A nanobody against a bacterial BolA family transcriptional regulator

A tyrosine on a helix, with leucines, an arginine and a methionine nearby, marks the site where this nanobody meets its target, a bacterial BolA family transcriptional regulator. All structures and changes in binding here are predicted, not measured.

Target: MITSETLTSYVRKAMPDAQVSVTDKTGALDHLAVRIVSNAFKDKNLLDRHRMVYQALNEPMKDGRIHALEIKADTPDGN

Starting nanobody: EVQLVESGGGLVQPGGSLRLSCAASGFTSERTVHSWVRQAPGKGLEWVATISNSGGSADYVDSVKGRFTISRDNAKKSLYLQMNSLRAEDTAVYYCARFDILDPDELYRGQGTLVTVSS

Structure prediction before any mutation:
Amino acid sequence: MITSETLTSYVRKAMPDAQVSVTDKTGALDHLAVRIVSNAFKDKNLLDRHRMVYQALNEPMKDGRIHALEIKADTPDGN
Amino acid sequence: EVQLVESGGGLVQPGGSLRLSCAASGFTSERTVHSWVRQAPGKGLEWVATISNSGGSADYVDSVKGRFTISRDNAKKSLYLQMNSLRAEDTAVYYCARFDILDPDELYRGQGTLVTVSS
Repeated sequence: MITSETLTSYVRKAMPDAQVSVTDKTGALDHLAVRIVSNAFKDKNLLDRHRMVYQALNEPMKDGRIHALEIKADTPDGN
Repeated sequence: EVQLVESGGGLVQPGGSLRLSCAASGFTSERTVHSWVRQAPGKGLEWVATISNSGGSADYVDSVKGRFTISRDNAKKSLYLQMNSLRAEDTAVYYCARFDILDPDELYRGQGTLVTVSS
């Protein structure tokens, strides 16, 4: 179980300009849909964008605070 | 050791269809994010599609949306790419790729399967 505030802080540690939107799919704060907007994704393909997000959230993934994660990773321009 | 073996490539006319397969040892539905990437002759790698570790979502590069579908079959330890309405610009070597969500620095890629779209 992880709060959106804590999740956002992990993401912003790696991507300081990130805007993060979190949706709790189950109500248990362990199956999350996350949209992250950051310039760090510029010129990155979607596979690399997903890797960047899992790298930023590696600690809460490994300790079980996050069970399932759906990712939308965009630039501020929407691409 | 992880082994990824692509198959299903071949010669097809524009507008045709192909289904690519990727057999993966060590495949689990909850731990791995899988993708298809491609490399056109003389070009760099282009990411094509990713399917989430849960199987609940898939993302595609804009140029293939509506034509390609990524899917997975955990019982057969297989990843698929259904390619419809093929165009000449889809000609490339197609590779499946994966990473473990707990070890995202390690990316694995197969040897590739060639798709040629030509009249």

Numbering is sequential along each chain, with no antibody scheme. Every swap is in the binder, and each mutant is built on the running best, initially the starting nanobody.

The first mutant has methionine in place of Ser35, lysine in place of Gly56 and asparagine in place of Asp105. Ser35 rests on target Leu47, Gly56 grazes target Glu70, and Asp105 in CDR3 hydrogen-bonds to target Gln55 and, through backbone, Arg51. Predicted affinity is severely compromised. No reliable pose emerges, so crowding at 35 and lost charge at 105 are only guesses.

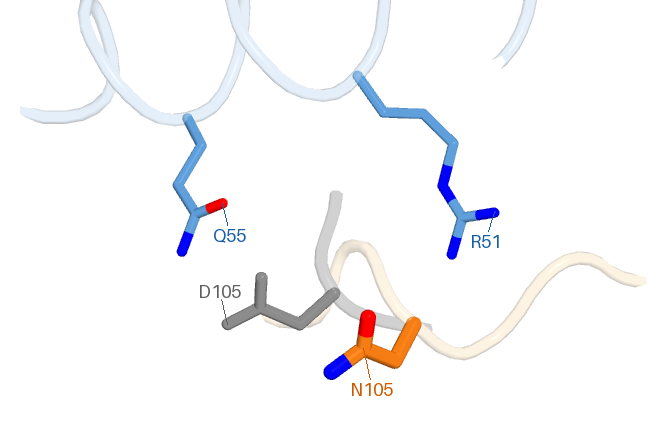
Asparagine (orange) in place of Asp105 (gray), with target Arg51 and Gln55 (blue). These views use one predicted model apiece and draw its polar contacts as dashes; only those that persist from model to model count as bonds in the text.

Next come aspartate in place of Asn53, leucine in place of Ile101 and valine in place of Leu107. Asn53 hydrogen-bonds to target Tyr54, Ile101 lies against target Tyr54 and Met61, and Leu107 covers target Leu47 and Arg51. I read the prediction as a loss for binding. The pose is uncertain, and any of the swaps could be responsible.

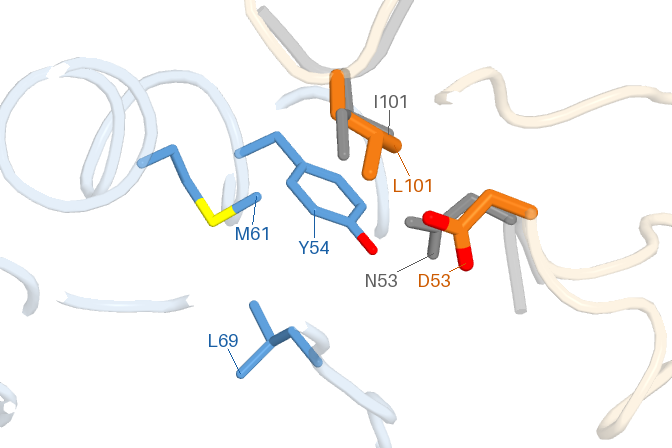
Leucine in place of Ile101 and aspartate in place of Asn53, with target Tyr54, Met61 and Leu69.

Threonine in place of Val33 and glutamate in place of Leu107 alter CDR1's contact with target Tyr54 and CDR3's with target Leu47 and Arg51. Computed binding comes out much weaker than for the running best. The binder finds no convincing placement, perhaps because both swaps bring polar groups into nonpolar contacts.

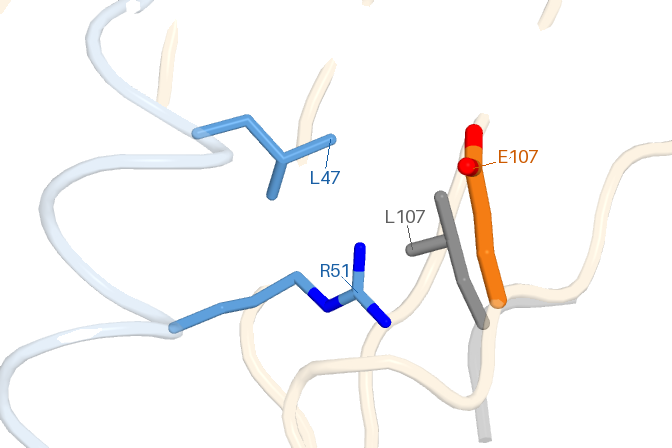
Glutamate in place of Leu107, overlaid on the earlier pose, with target Leu47 and Arg51.

Threonine in place of Gly55, which has no stable contact, comes with valine in place of Ile101, which touches target Tyr54 and Met61. In this model, the pair appears to leave the binder better at binding. Val101 keeps those partners, Thr55 reaches target His31, Ala68 and Glu70, and binder Arg31 gains a hydrogen bond to the backbone of target His67. The wider footprint may explain the gain, and both swaps carry forward.

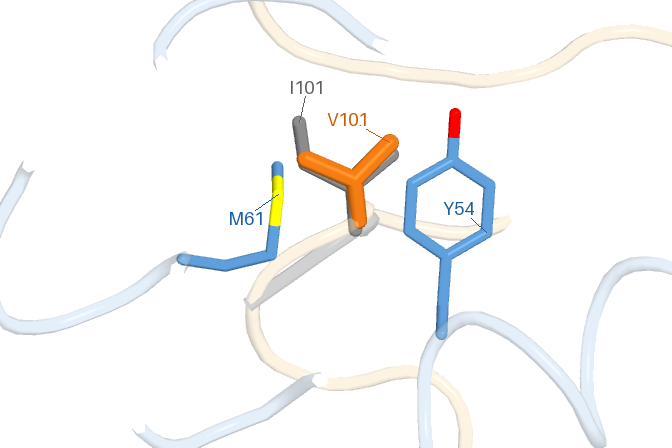
Valine in place of Ile101, with target Tyr54 and Met61.

CDR2 then takes aspartate in place of both Ser52 and Ser54, neither in steady contact, and threonine in place of Ser57, which hydrogen-bonds to target Glu70. Predicted affinity falls sharply. There is no dependable pose, but adding two negative charges near that glutamate could cause repulsion.

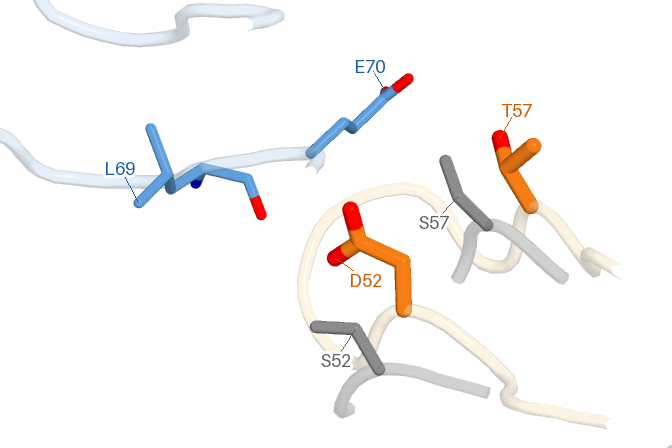
Aspartate in place of Ser52 and threonine in place of Ser57, overlaid on the earlier pose, with target Leu69 and Glu70.

Leucine in place of Val101 and threonine in place of Asp105 change the packing against target Tyr54 and Met61 and the hydrogen bonding to target Arg51 and Gln55. As I see it, this is a large predicted loss. The pose is unresolved; leucine's shape may fit poorly, or threonine may fail to replace the carboxylate.

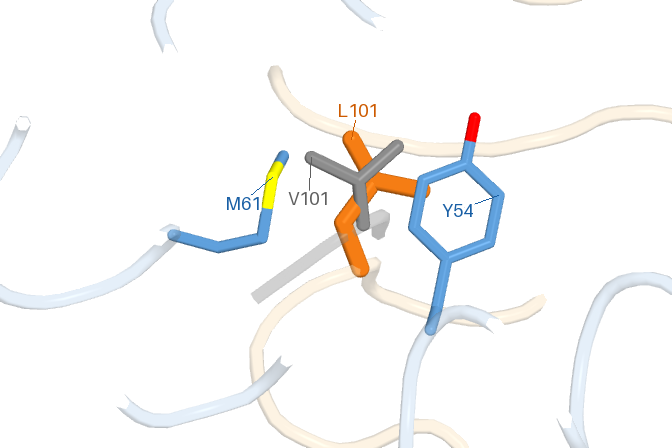
Leucine in place of Val101, with target Tyr54 and Met61.

Another mutant has alanine in place of Val101, serine in place of Pro104 and threonine in place of Leu107. Together the old residues cover target Leu47, Arg51, Tyr54, Gln55 and Met61. Modelled binding comes out far weaker than for the running best. No pose is trustworthy, plausibly because CDR3 loses both nonpolar surface and proline's stiffness.

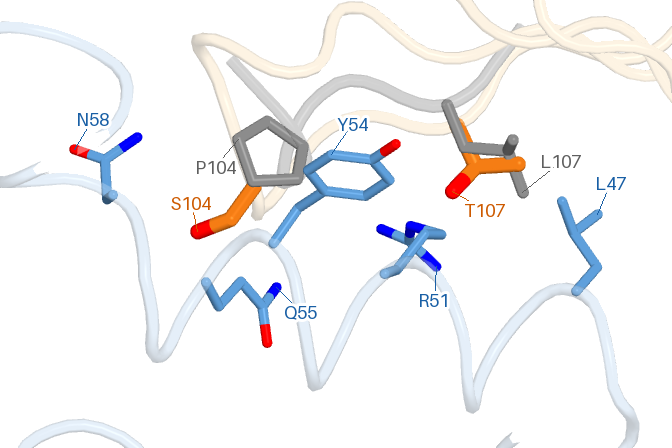
Serine in place of Pro104 and threonine in place of Leu107, overlaid on the earlier pose, with target Leu47, Arg51, Tyr54, Gln55 and Asn58.

Isoleucine in place of Leu102 accompanies valine in place of Leu107. Leu102 lies on target Met61 and Lys62, with a backbone hydrogen bond to Asn58, while Leu107 meets target Leu47 and Arg51. In this model, the binder appears much worse at binding. Its placement is unclear, though side chains that branch closer to the backbone may lack leucine's reach.

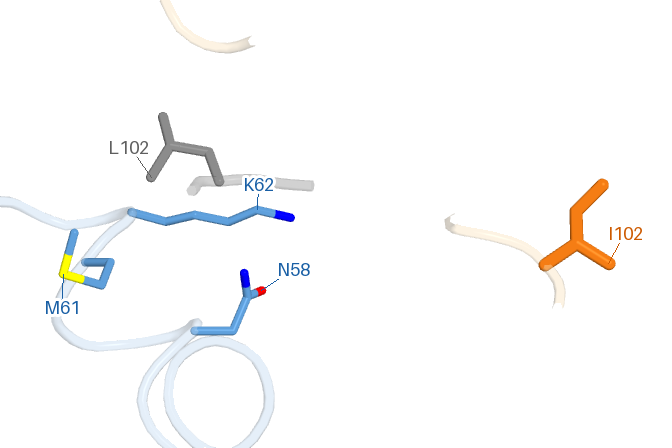
Isoleucine in place of Leu102, overlaid on the earlier pose, with target Asn58, Met61 and Lys62.

Isoleucine in place of Thr55 changes the residue against target His31, Ala68 and Glu70, and tyrosine in place of Val101 changes the one against target Tyr54 and Met61. Expected affinity is heavily compromised. Without a credible pose, I can only suspect the ring's bulk or the loss of threonine's hydroxyl.

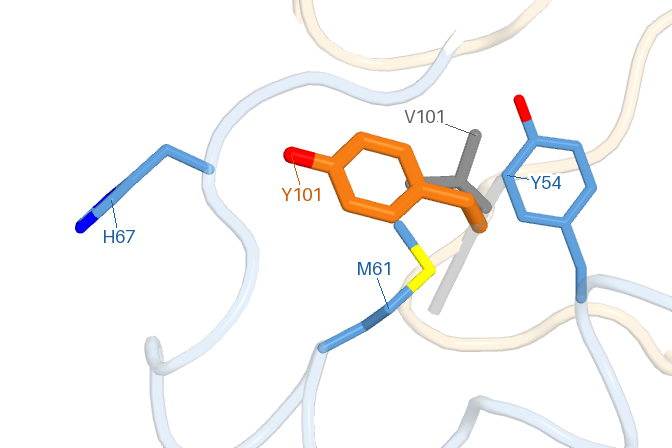
Tyrosine in place of Val101, with target Tyr54, Met61 and His67.

Isoleucine in place of Ala58 and lysine in place of Glu106 alter CDR2 and CDR3 positions with no lasting target contact. I read the pair as a predicted gain for binding, and both are kept. Ile58 only brushes target Leu46, and Lys106 target Arg51. Meanwhile binder Val33, Thr55 and Ser57 lose their packing against target Tyr54, His31 and Glu70, respectively. These contacts do not explain the gain.

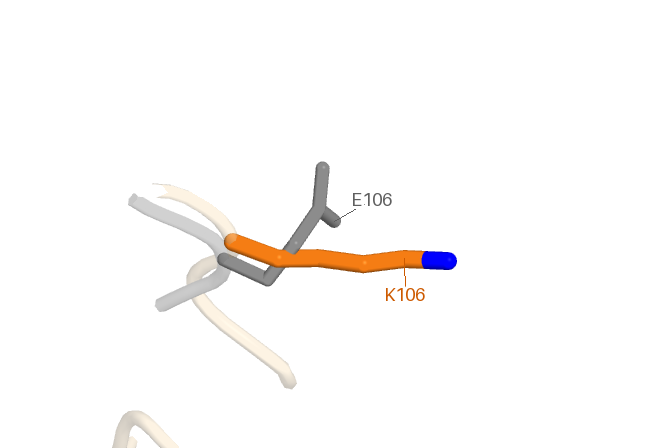
Lysine in place of Glu106, with no target residue near enough to draw.

Glutamate in place of Asp105 lengthens the residue bonded to target Arg51 and Gln55, while glycine in place of Leu107 removes the side chain over target Leu47 and Arg51. Computed binding comes out far below that of the running best. No clear pose forms, and lost leucine packing or a displaced carboxylate could be why.

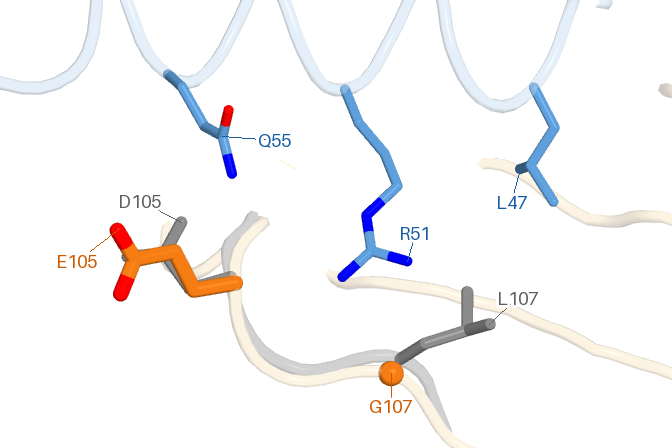
Glutamate in place of Asp105 and glycine in place of Leu107, with target Leu47, Arg51 and Gln55.

Isoleucine in place of Thr28, which has no steady partner, joins valine in place of Thr55, which now skims target Glu70 and Ile71. In this model, the swaps appear to leave the binder worse at binding. Ile28 stays unengaged and Val55 grazes only target Glu70. A hydroxyl may suit that charged edge better than a methyl group.

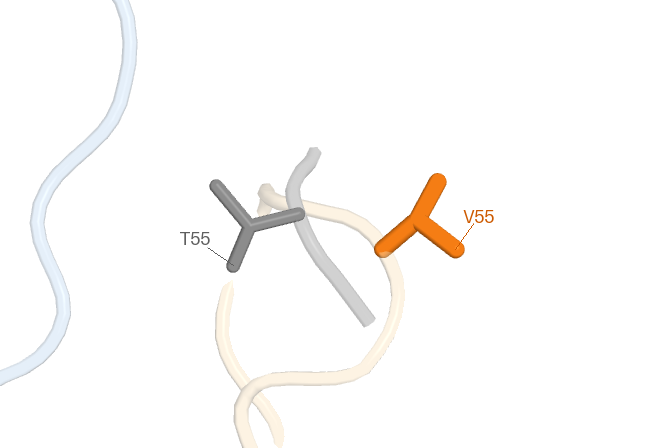
Valine in place of Thr55, with the old binder overlaid on the new pose and no target residue near enough to draw.

Isoleucine in place of Arg31 comes with glutamate in place of Phe99. Arg31 now forms a salt bridge with target Glu70, and Phe99 sits among target Leu47, His50, Arg51 and Tyr54. Predicted affinity is greatly reduced. The pose is undetermined, but giving up both a charge pair and a central aromatic ring is a likely cause.

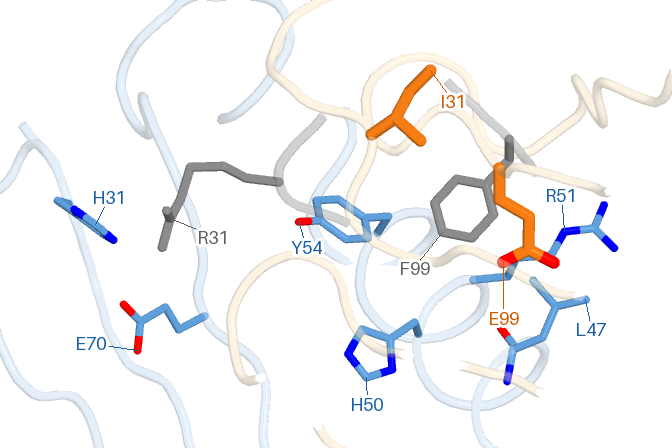
Glutamate in place of Phe99 and isoleucine in place of Arg31, overlaid on the earlier pose, with target His31, Leu47, His50, Arg51, Tyr54 and Glu70.

Next are asparagine in place of Arg31, isoleucine in place of Ser35 and tryptophan in place of Val101. The old residues respectively pair with target Glu70, brush target Leu47, and lie on target Tyr54 and Met61. To my eye, the prediction is a loss for binding. Trp101 keeps valine's partners, spreads over target Ile66 through Leu69 and hydrogen-bonds to the backbone of target Met61. Ile35 presses on target Leu47, Asn31 grazes target Tyr54, and binder Thr32 gains hydrogen bonds to target His50 and Tyr54. However, the salt bridge goes, as do binder Trp47's packing on target Asn45, Leu102's on target Met61 and Asp105's backbone bond to target Arg51. Those losses may outweigh the new contacts.

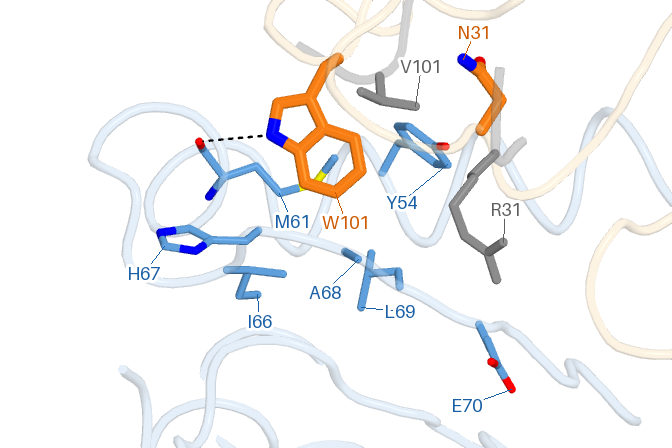
Tryptophan in place of Val101 and asparagine in place of Arg31, with target Tyr54, Met61 and Ile66 through Glu70.

Glycine in place of Ser35 and leucine in place of Thr50 change a light touch on target Leu47 and firmer packing on target Leu46 and Leu47. Modelled binding comes out weaker than for the running best. The binder shifts: Leu50 meets target Asn45 and Leu46, Val33 and Ser52 settle on target Leu46, and Arg31 on target Tyr54. Phe99 loses target His50, Arg51 and Tyr54, which is probably the greater cost.

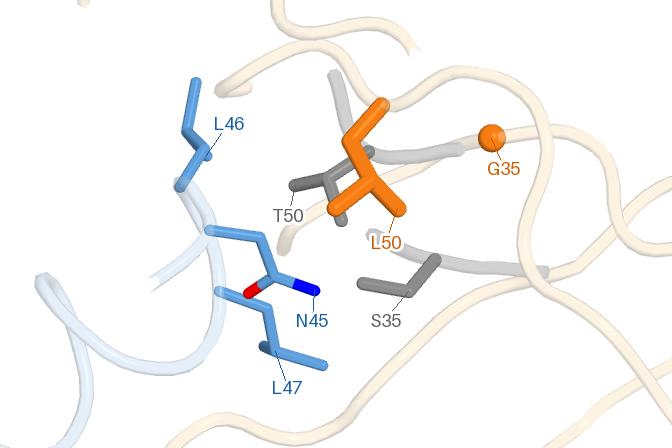
Leucine in place of Thr50 and glycine in place of Ser35, with target Asn45, Leu46 and Leu47.

Serine in place of Arg31 and proline in place of Asp59 change the partners of target Glu70 and Leu46, respectively. In this model, binding appears far worse. No firm pose results; serine cannot keep the salt bridge, and proline may distort the backbone.

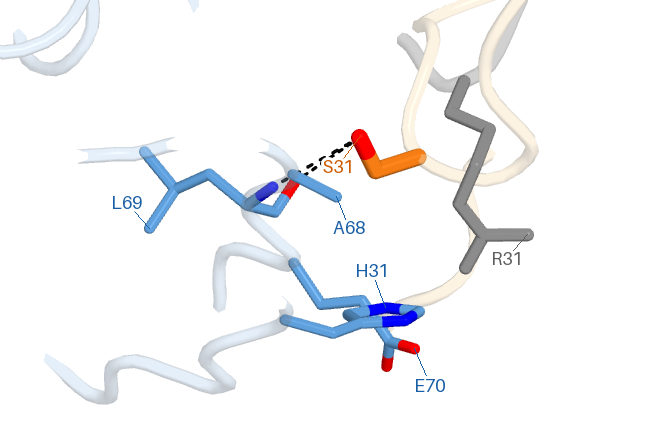
Serine in place of Arg31, with target His31, Ala68, Leu69 and Glu70.

Leucine in place of Ser35 enlarges a residue just touching target Leu47, and threonine in place of Ser52 enlarges one skimming target Leu46 and His50. Predicted affinity is badly compromised. Crowding is possible, but there is no reliable pose to confirm it.

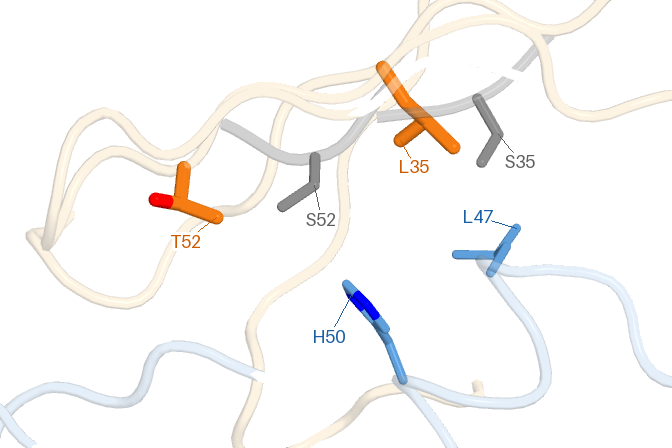
Leucine in place of Ser35 and threonine in place of Ser52, with target Leu47 and His50.

Another mutant combines serine in place of Thr32, aspartate in place of Ser52 and threonine in place of Ser57. Thr32 grazes target Tyr54, Ser52 target Leu46 and His50, and Ser57 target Leu46. I see a predicted gain for binding, and all three carry forward. Ser32 has no stable contact, while Asp52 settles against target His50 and Thr57 against target Leu46, so closer CDR2 packing may be the reason. Both CDR2 swaps were in the losing mutant with binder Asp54, which casts suspicion on that aspartate, although other positions differ too.

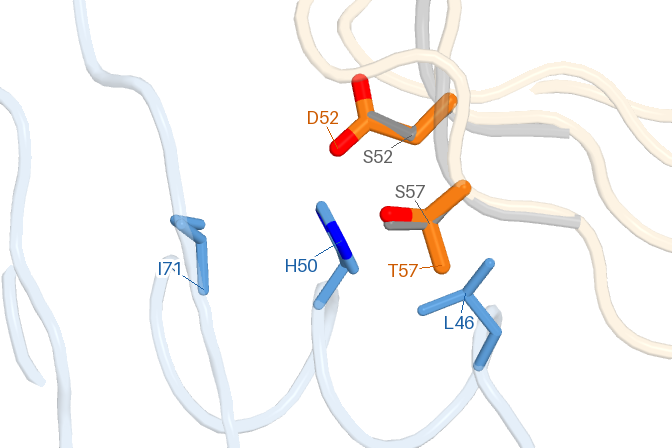
Aspartate in place of Ser52 and threonine in place of Ser57, with target Leu46, His50 and Ile71.

Histidine in place of the unengaged Ser32 comes with tryptophan in place of Phe99 and valine in place of Leu102. Phe99 contacts target Leu47, His50, Arg51 and Tyr54, and Leu102 target Asn58, Met61 and Lys62. Computed binding comes out much weaker than for the running best. The pose is in doubt; tryptophan may be too large and valine too short.

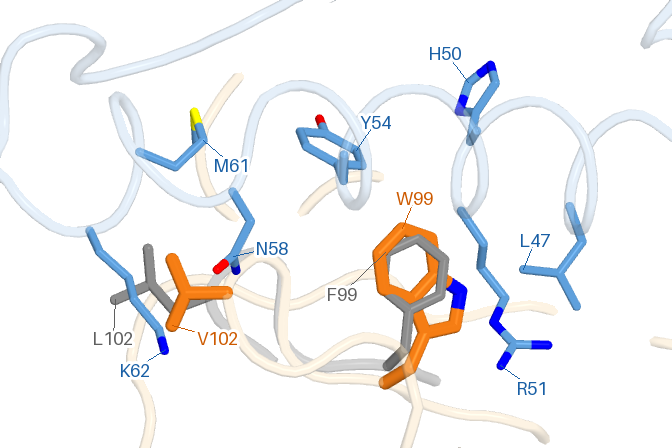
Tryptophan in place of Phe99 and valine in place of Leu102, with target Leu47, His50, Arg51, Tyr54, Asn58, Met61 and Lys62.

The best design overall carries Ser32, Asp52, Thr55, Thr57, Ile58, Val101 and Lys106. It is predicted to bind far better than the start, with moderate confidence in its modelled interface.

Final nanobody: EVQLVESGGGLVQPGGSLRLSCAASGFTSERSVHSWVRQAPGKGLEWVATIDNSTGTIDYVDSVKGRFTISRDNAKKSLYLQMNSLRAEDTAVYYCARFDVLDPDKLYRGQGTLVTVSS

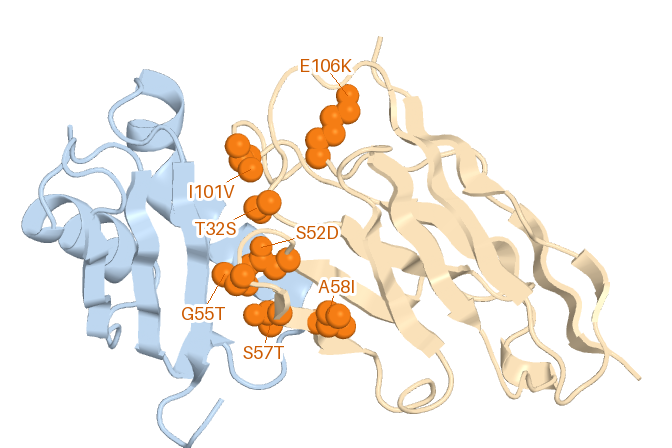
The final complex, with the target pale blue, the binder pale orange and side chains that differ from the start as orange spheres.

The predictions favor a binder whose CDR3 lays closely fitted nonpolar side chains along the target's helical face. Phe99 sits among target Leu47, His50, Arg51 and Tyr54, and a compact Val101 meets target Tyr54 and Met61. Leu102 covers target Met61 and Lys62, and Leu107 target Leu47. Pro104 and Asp105 supply backbone hydrogen bonds to target Arg51, with the aspartate also bonding to target Gln55. Around this core, framework Trp47 rests on target Asn45 and Leu47, and small polar CDR2 residues are favored: Thr50, Thr57 and Asp59 at target Leu46, Asp52 at target His50, and Thr55 at target Glu70.

The predictions disfavor replacing binder Arg31, Ser35, Phe99, Leu102, Asp105 or Leu107, putting leucine or an aromatic ring at 101, and possibly adding an acid at 54. Because the swaps always came in groups, these warnings reflect patterns across mutants, and no single residue's effect is isolated.